Client: Which surface of the target does this nanobody cover? The target is the alkaline shock family protein YloU from Micrococcales.

Target sequence: MATTGKDPPLEVTEADTVAAAVLGCAGVARMHAGGIPPVATYLPGRRVAGVRLTDSAIEVAVVARPGVRVPTLDTEVRAALAPLARGRAVDVHVADIDMEG

Starting nanobody: QVQLQESGGGLVQAGGSLRLSCAASGRTFDLLAMGWYRQAPGKERELVATIFLDGETIYADSVRGRFTIARDNAKNTVYLQMNSLNPEDTAVYYCNAIGPDSDPSGYRAYWGQGTQVTVSS

Backbone model:
């Protein structure tokens, strides 16, 4: 059933698509929601933590699963984002390691 | 806190079809996306298909035109219709869902236990 018309429909953005691609990586526990300043994309009424998009770069911040080697995770995330990059640089930050999910 | 239950896997001859289902339960409001990944023996897990909350879909090139993902929002269930199967589609298929981790959260992935699909020639 459609909503009653007061709530705007959720629009899936490029930031959401980037987050979903990163989260498909086996070594990623979650997107990182912290930092000063946080890596995030701010949208009407919500934000996408761990994704920042500019004309020249895709920046992502992630929390690694326990036991994952950082260079391996970095490679995995870059491979997942390559089809989305469209000539932009990809900056991957492994900001923390999840001890247990 | 989302639990995913896959079903519909099995043995099928090449050229055949299967339909996988994945039902989500728990805190299922605000799921951004649901989808399917697969892992064949000795290979890394790979994307098969994703469907987002707004209905937008993404498919791996290897399955485009043969597989269709669909979502029943009332049942919080995602389906994967797999047609024209070949032995290279043999894998464990995993459902996933993307949703909030915590408030004011980042996103995280939730994964099912996997269902075996075997395509014989």
């Amino acid at each position: 059933m459609a909503t009653t018309g007061k709530d705007p429909p959720l629009e899936v953005t490029e930031a959401d698509t980037v987050a979903a691609a990163v989260l498909g990586c086996a070594g990623v526990a979650r997107m990182h929601a912290g930092g000063i300043p946080p890596v995030a994309t701010y949208l009407p009424g919500r934000r996408v933590a761990g994704v920042r998009l500019t004309d020249s770069a895709i920046e992502v911040a992630v929390v690694a699963r326990p036991g994952v080697r950082v260079p391996t995770l970095d490679t995995e995330v870059r491979a997942a984002l390559a089809p989305l990059a469209r000539g932009r640089a990809v900056d991957v930050h492994v900001a923390d390691i999840d001890m247990e999910g | 806190q989302v639990q995913l239950q896959e079903s519909g896997g099995g043995l099928v001859q090449a050229g055949g079809s299967l339909r996988l289902s994945c039902a989500a339960s728990g805190r299922t409001f605000d799921l951004l996306a649901m989808g399917w990944y697969r892992q064949a023996p000795g290979k890394e897990r790979e994307l098969v298909a994703t469907i987002f909350l707004d209905g937008e879909t993404i498919y791996a090139d290897s399955v485009r035109g043969r597989f269709t993902i669909a979502r029943d929002n009332a049942k919080n269930t995602v389906y994967l219709q797999m047609n024209s199967l070949n032995p290279e589609d043999t894998a464990v298929y995993y459902c996933n869902a993307i949703g909030p981790d915590s408030d004011p959260s980042g996103y995280r992935a939730y994964w099912g236990q996997g269902t075996q699909v075997t395509v014989s020639s």

Consultant: It covers a helix running past the target's D16, T17, A20, L23 and G24, the preceding loop with L10 and V12, and strands bearing R30, M31 and V48. Numbering is sequential, without an antibody scheme. All structures and effects on binding here are computed, not measured.

Client: The first step combines L53P and A109P in the binder. L53 in CDR2 rests on the target's L10, and A109 in CDR3 on L23. What happens?

Consultant: The pair is predicted to be very harmful, leaving no reliable binding pose. Proline restricts the backbone and could distort either loop.

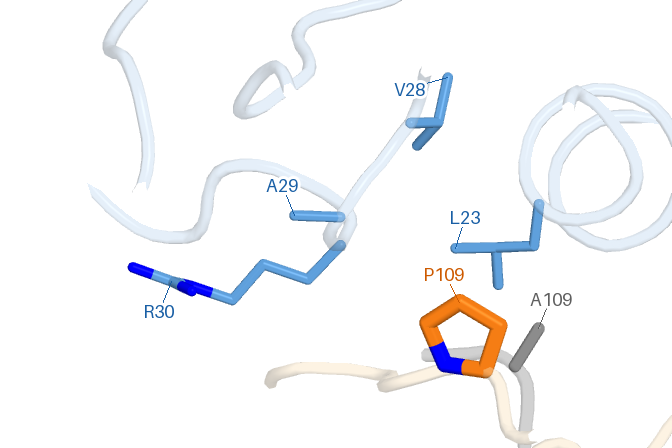
A109P near the target's L23, V28, A29 and R30, with the old side chain gray, the new one orange and target residues blue. Throughout, dashed lines are the polar contacts of just the one model drawn; a bond that most other predictions lack is treated as absent in the text.

Client: What about I98L? This CDR3 isoleucine also lies against the target's L23.

Consultant: It is predicted to be harmful, and the pose becomes uncertain. Leucine is equally large but branches farther out, so shape probably matters here.

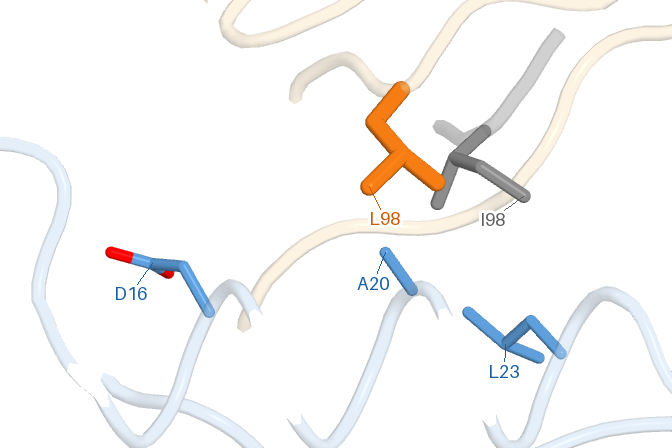
I98L with the target's D16, A20 and L23.

Client: And D101T, where the CDR3 aspartate forms a salt bridge with the target's R30?

Consultant: That comes out harmless in the prediction, though without gain, so the starting design remains the current lead. Threonine makes no lasting contact, and the binder's D54 loses a hydrogen bond to the target's V12 backbone. Both interactions appear dispensable here.

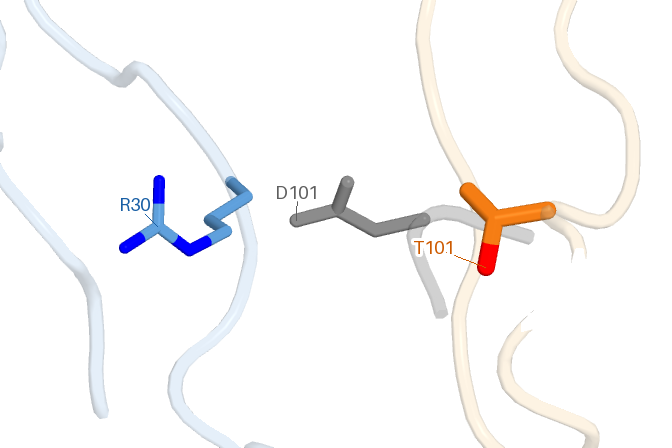
D101T with the target's R30.

Client: Next come F52D and I98V. F52 in CDR2 covers the target's V12, T17 and A20, while I98 meets L23.

Consultant: Severe harm is predicted, with no dependable pose. Aspartate would put a charge on a largely nonpolar patch, and valine shortens the reach toward L23. Either could be responsible.

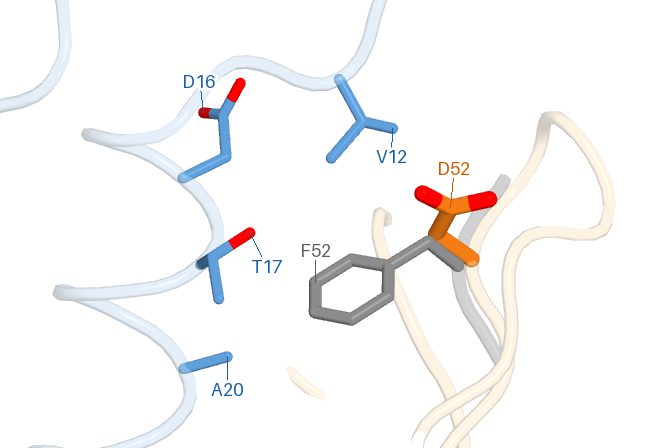
F52D, laid onto the earlier pose, with the target's V12, D16, T17 and A20.

Client: How does G106M fare? This CDR3 glycine only grazes the target's A33 and A49.

Consultant: It is predicted to be harmless, and the current lead stays. Methionine settles against A33 and the binder's Y107 against D16, but D54 loses its hydrogen bond. There seems to be room here, with little reward for filling it.

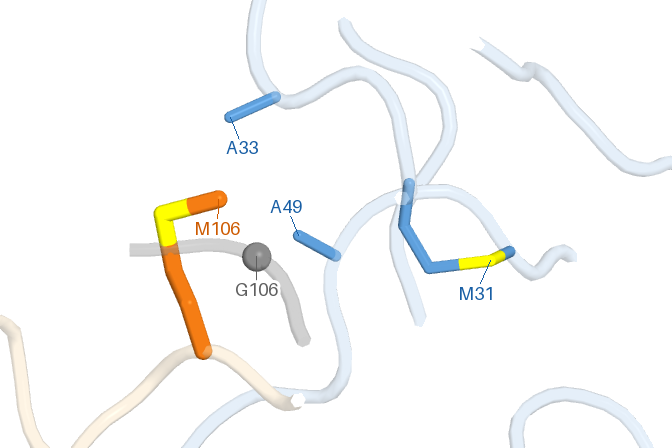
G106M with the target's M31, A33 and A49.

Client: What of E56L in CDR2 with S102P in CDR3? Neither original residue keeps contact with the target.

Consultant: Together they are predicted to be helpful, and both enter the current lead. L56 brushes the target's T17, while P102 stays clear. Removing a charge near the helix or stiffening CDR3 might help, but these sparse contacts cannot settle it.

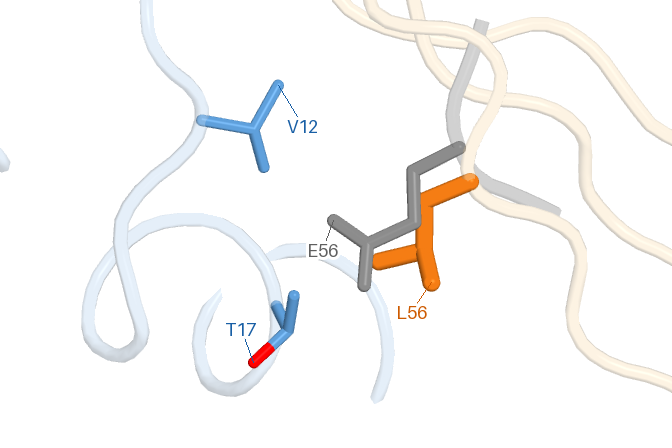
E56L with the target's V12 and T17.

Client: Now P100F, at a CDR3 proline that also has no lasting contact.

Consultant: The prediction is that it is very harmful. Phenylalanine reaches the target's R46, but the pose shifts. Proline may support a loop shape worth more than that added contact.

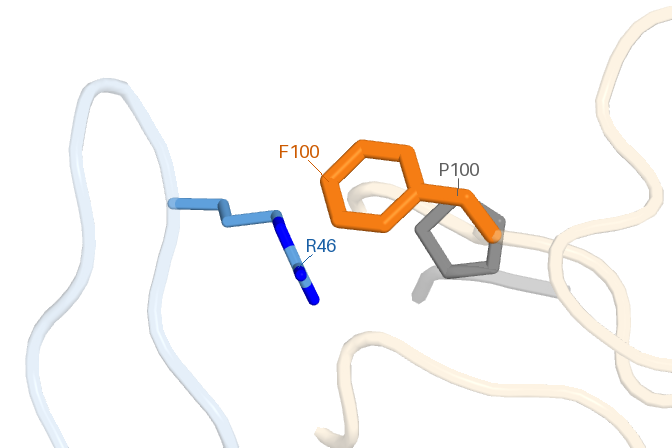
P100F with the target's R46.

Client: And L32F with Y107Q? L32 in CDR1 leans on the target's D16. Y107 in CDR3 hydrogen-bonds to D16 and R46 and lies against D16 and V48.

Consultant: This step is predicted to be strongly harmful, and no convincing pose emerges. Glutamine can hydrogen-bond but lacks tyrosine's broad ring, while phenylalanine adds bulk nearby. Their effects cannot be separated.

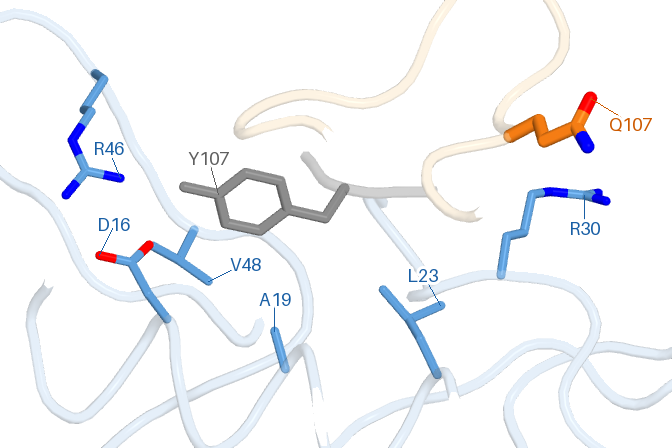
Y107Q, laid onto the earlier pose, with the target's D16, A19, L23, R30, R46 and V48.

Client: What does F52W do, replacing the ring over the target's V12, T17 and A20?

Consultant: Even alone, it is predicted to be very harmful, with the binder's placement unresolved. Tryptophan is probably too bulky for a patch that phenylalanine fits.

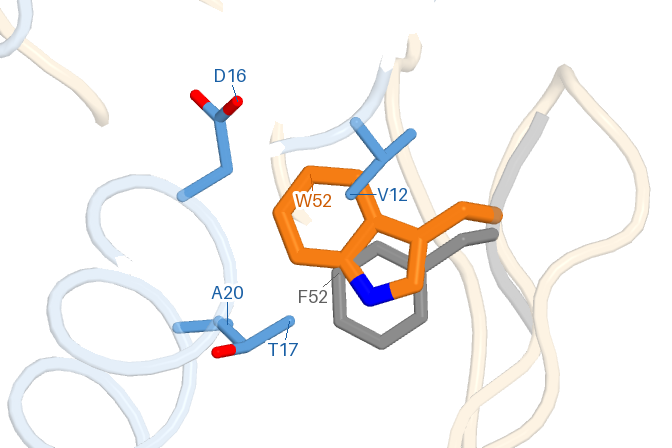
F52W with the target's V12, D16, T17 and A20.

Client: Take D54Y with R108P. D54 in CDR2 sits against the target's V12, and R108 in CDR3 skims L23.

Consultant: Predicted harm is again large, and no pose is trustworthy. Tyrosine might crowd the target's loop, or proline might bend the backbone beside the binder's Y107.

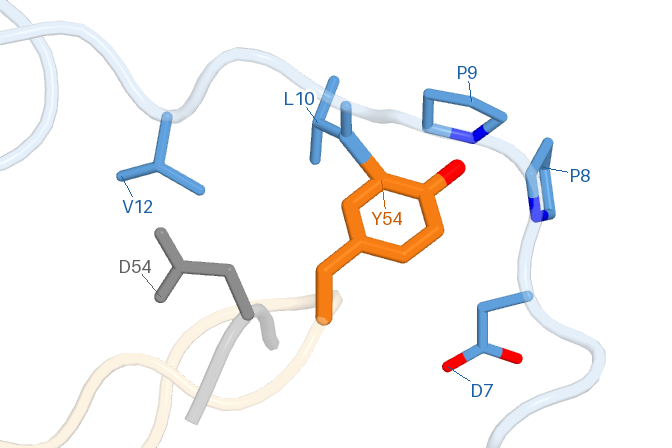
D54Y with the target's D7, P8, P9, L10 and V12.

Client: Suppose L32F is paired with R108L, changing the residues at the target's D16 and L23 respectively?

Consultant: That is predicted to be harmful. F32 reaches V12 as well as D16, L108 still only skims L23, and the binder's R45 meets the target's A26. Despite the added contacts the design loses ground, and they do not explain why.

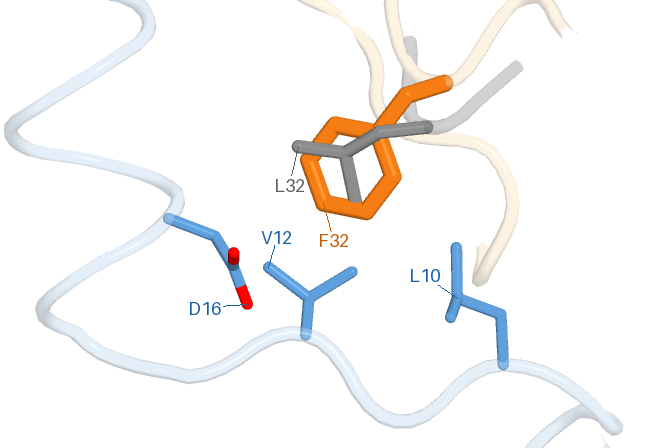
L32F with the target's L10, V12 and D16.

Client: How about D54S alone, at the aspartate beside the target's V12?

Consultant: It is a harmful substitution, by the prediction. Serine still touches V12, so the contacts give no clear reason. Aspartate's carboxylate may help organize the CDR2 turn.

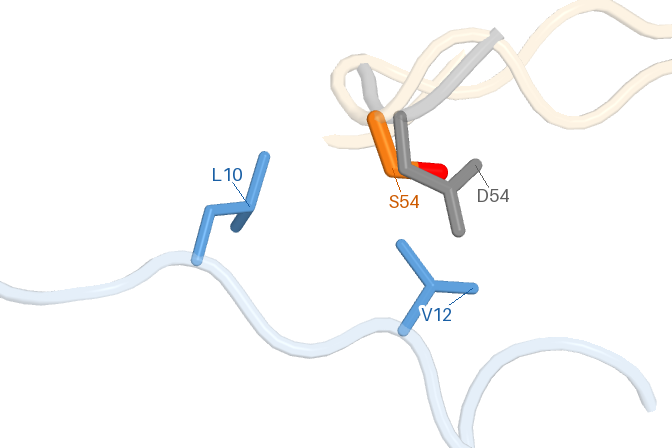
D54S with the target's L10 and V12.

Client: And D54M with S105Q? D54 touches the target's V12, while S105 in CDR3 lightly meets A33, R47 and A49.

Consultant: The combination is predicted to be harmful. The pose moves, with M54 only grazing P9, L10 and V12, and Q105 resting on A33. The binder's L32 and R45 gain contacts with V12 and A26. This fits a preference for aspartate at 54, although glutamine may contribute.

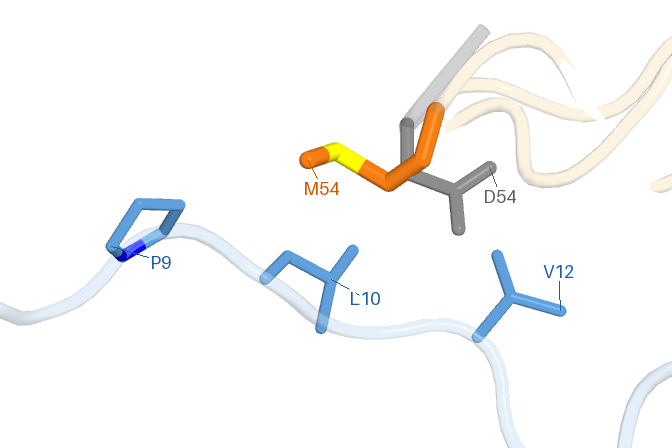
D54M with the target's P9, L10 and V12.

Client: What happens with L53R, where leucine rests on the target's L10?

Consultant: It is predicted to be helpful and joins the current lead. Arginine keeps the L10 contact, probably through its long hydrocarbon stem. Its charge lies near the target's positive R46, which should be unfavorable, so the contacts leave the gain unexplained.

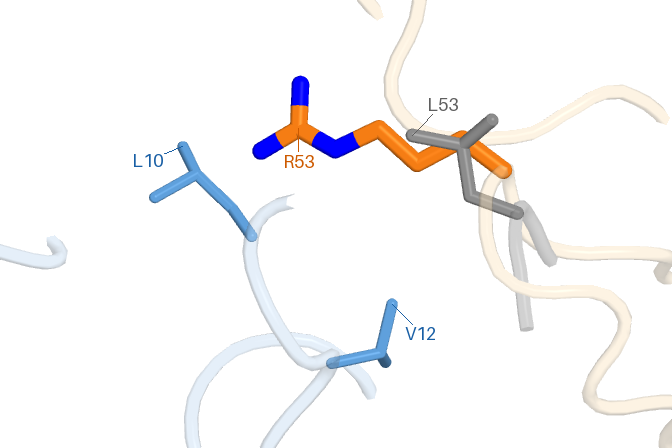
L53R with the target's L10 and V12.

Client: Next is F29G in CDR1 with P100F in CDR3. Neither original residue stays in touch with the target.

Consultant: Expect this pair to be harmful. Neither replacement holds a contact, and the binder's D101 loses its salt bridge to the target's R30. P100F is the likelier cause, given its earlier result alone.

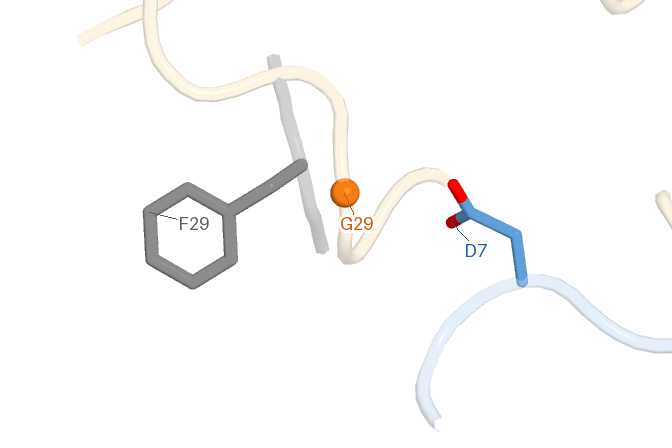
F29G with the target's D7.

Client: And D30R with Y107L? The binder's D30 in CDR1 has no regular contact. Y107 now hydrogen-bonds to the target's D16, pairs backbone to backbone with M31 and covers V48.

Consultant: This step is predicted to be harmful too. The new arginine grazes L10, and leucine touches only D16. The binder's L32 gains L10, but the D54 hydrogen bond and D101 salt bridge disappear. Losing tyrosine's ring and hydroxyl is a plausible cause, though it is not isolated.

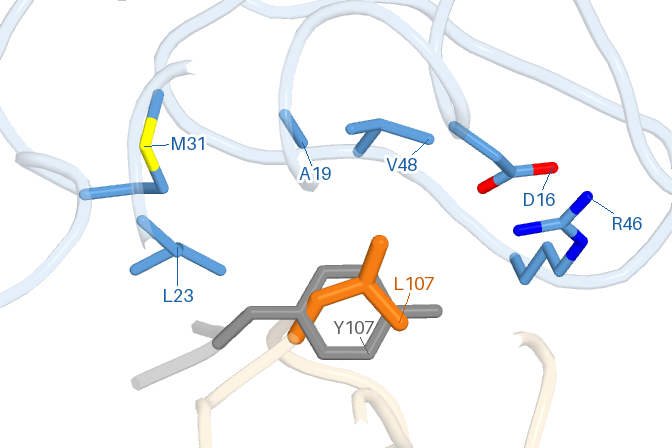
Y107L with the target's D16, A19, L23, M31, R46 and V48.

Client: What about F29G with P104G? F29 has no lasting contact, and P104 in CDR3 rests on the target's R30.

Consultant: These are predicted to be helpful, and both pass into the current lead. Neither glycine keeps a target contact. Added flexibility may let the loops settle better, but neither substitution can take sole credit.

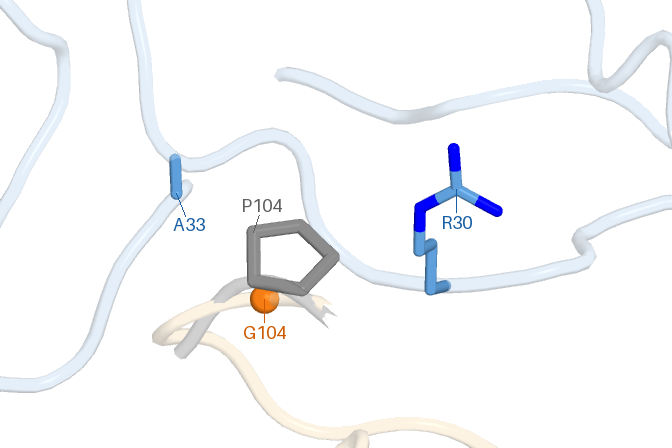
P104G with the target's R30 and A33.

Client: Which design is best overall?

Consultant: The one carrying F29G, L53R, E56L, S102P and P104G. It is predicted to bind far better than the start, with a confidently modelled interface.

Final nanobody: QVQLQESGGGLVQAGGSLRLSCAASGRTGDLLAMGWYRQAPGKERELVATIFRDGLTIYADSVRGRFTIARDNAKNTVYLQMNSLNPEDTAVYYCNAIGPDPDGSGYRAYWGQGTQVTVSS

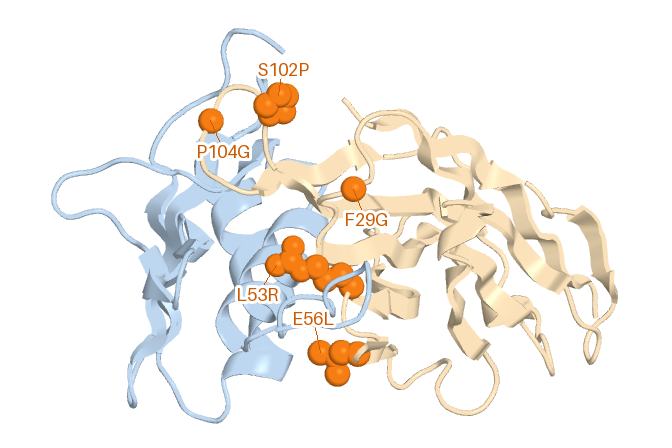
The final complex, with the target pale blue, the binder pale orange and side chains that differ from the start as orange spheres.

Client: So what does this target want from a binder?

Consultant: The predictions favor closely fitted nonpolar side chains along the target's helix: the binder's F52 over V12, T17 and A20, and I98 against A20 and L23. L32 at D16, A109 at L23, and framework Y37 and W111 at G24 complete that face, though none is varied alone.

Around it, they favor keeping tyrosine at 107 to link the target's D16, M31 and V48, aspartate at 54 beside V12, and arginine at 53 on L10. The D101 salt bridge looks optional, and the gains come from the edges of the interface.

They argue against tryptophan at 52, leucine at 98, serine at 54 and phenylalanine at 100. Proline at 53, 108 or 109 and phenylalanine at 32 are suspect, but appear only in combinations. Preserving the central fit seems to matter more than adding contacts.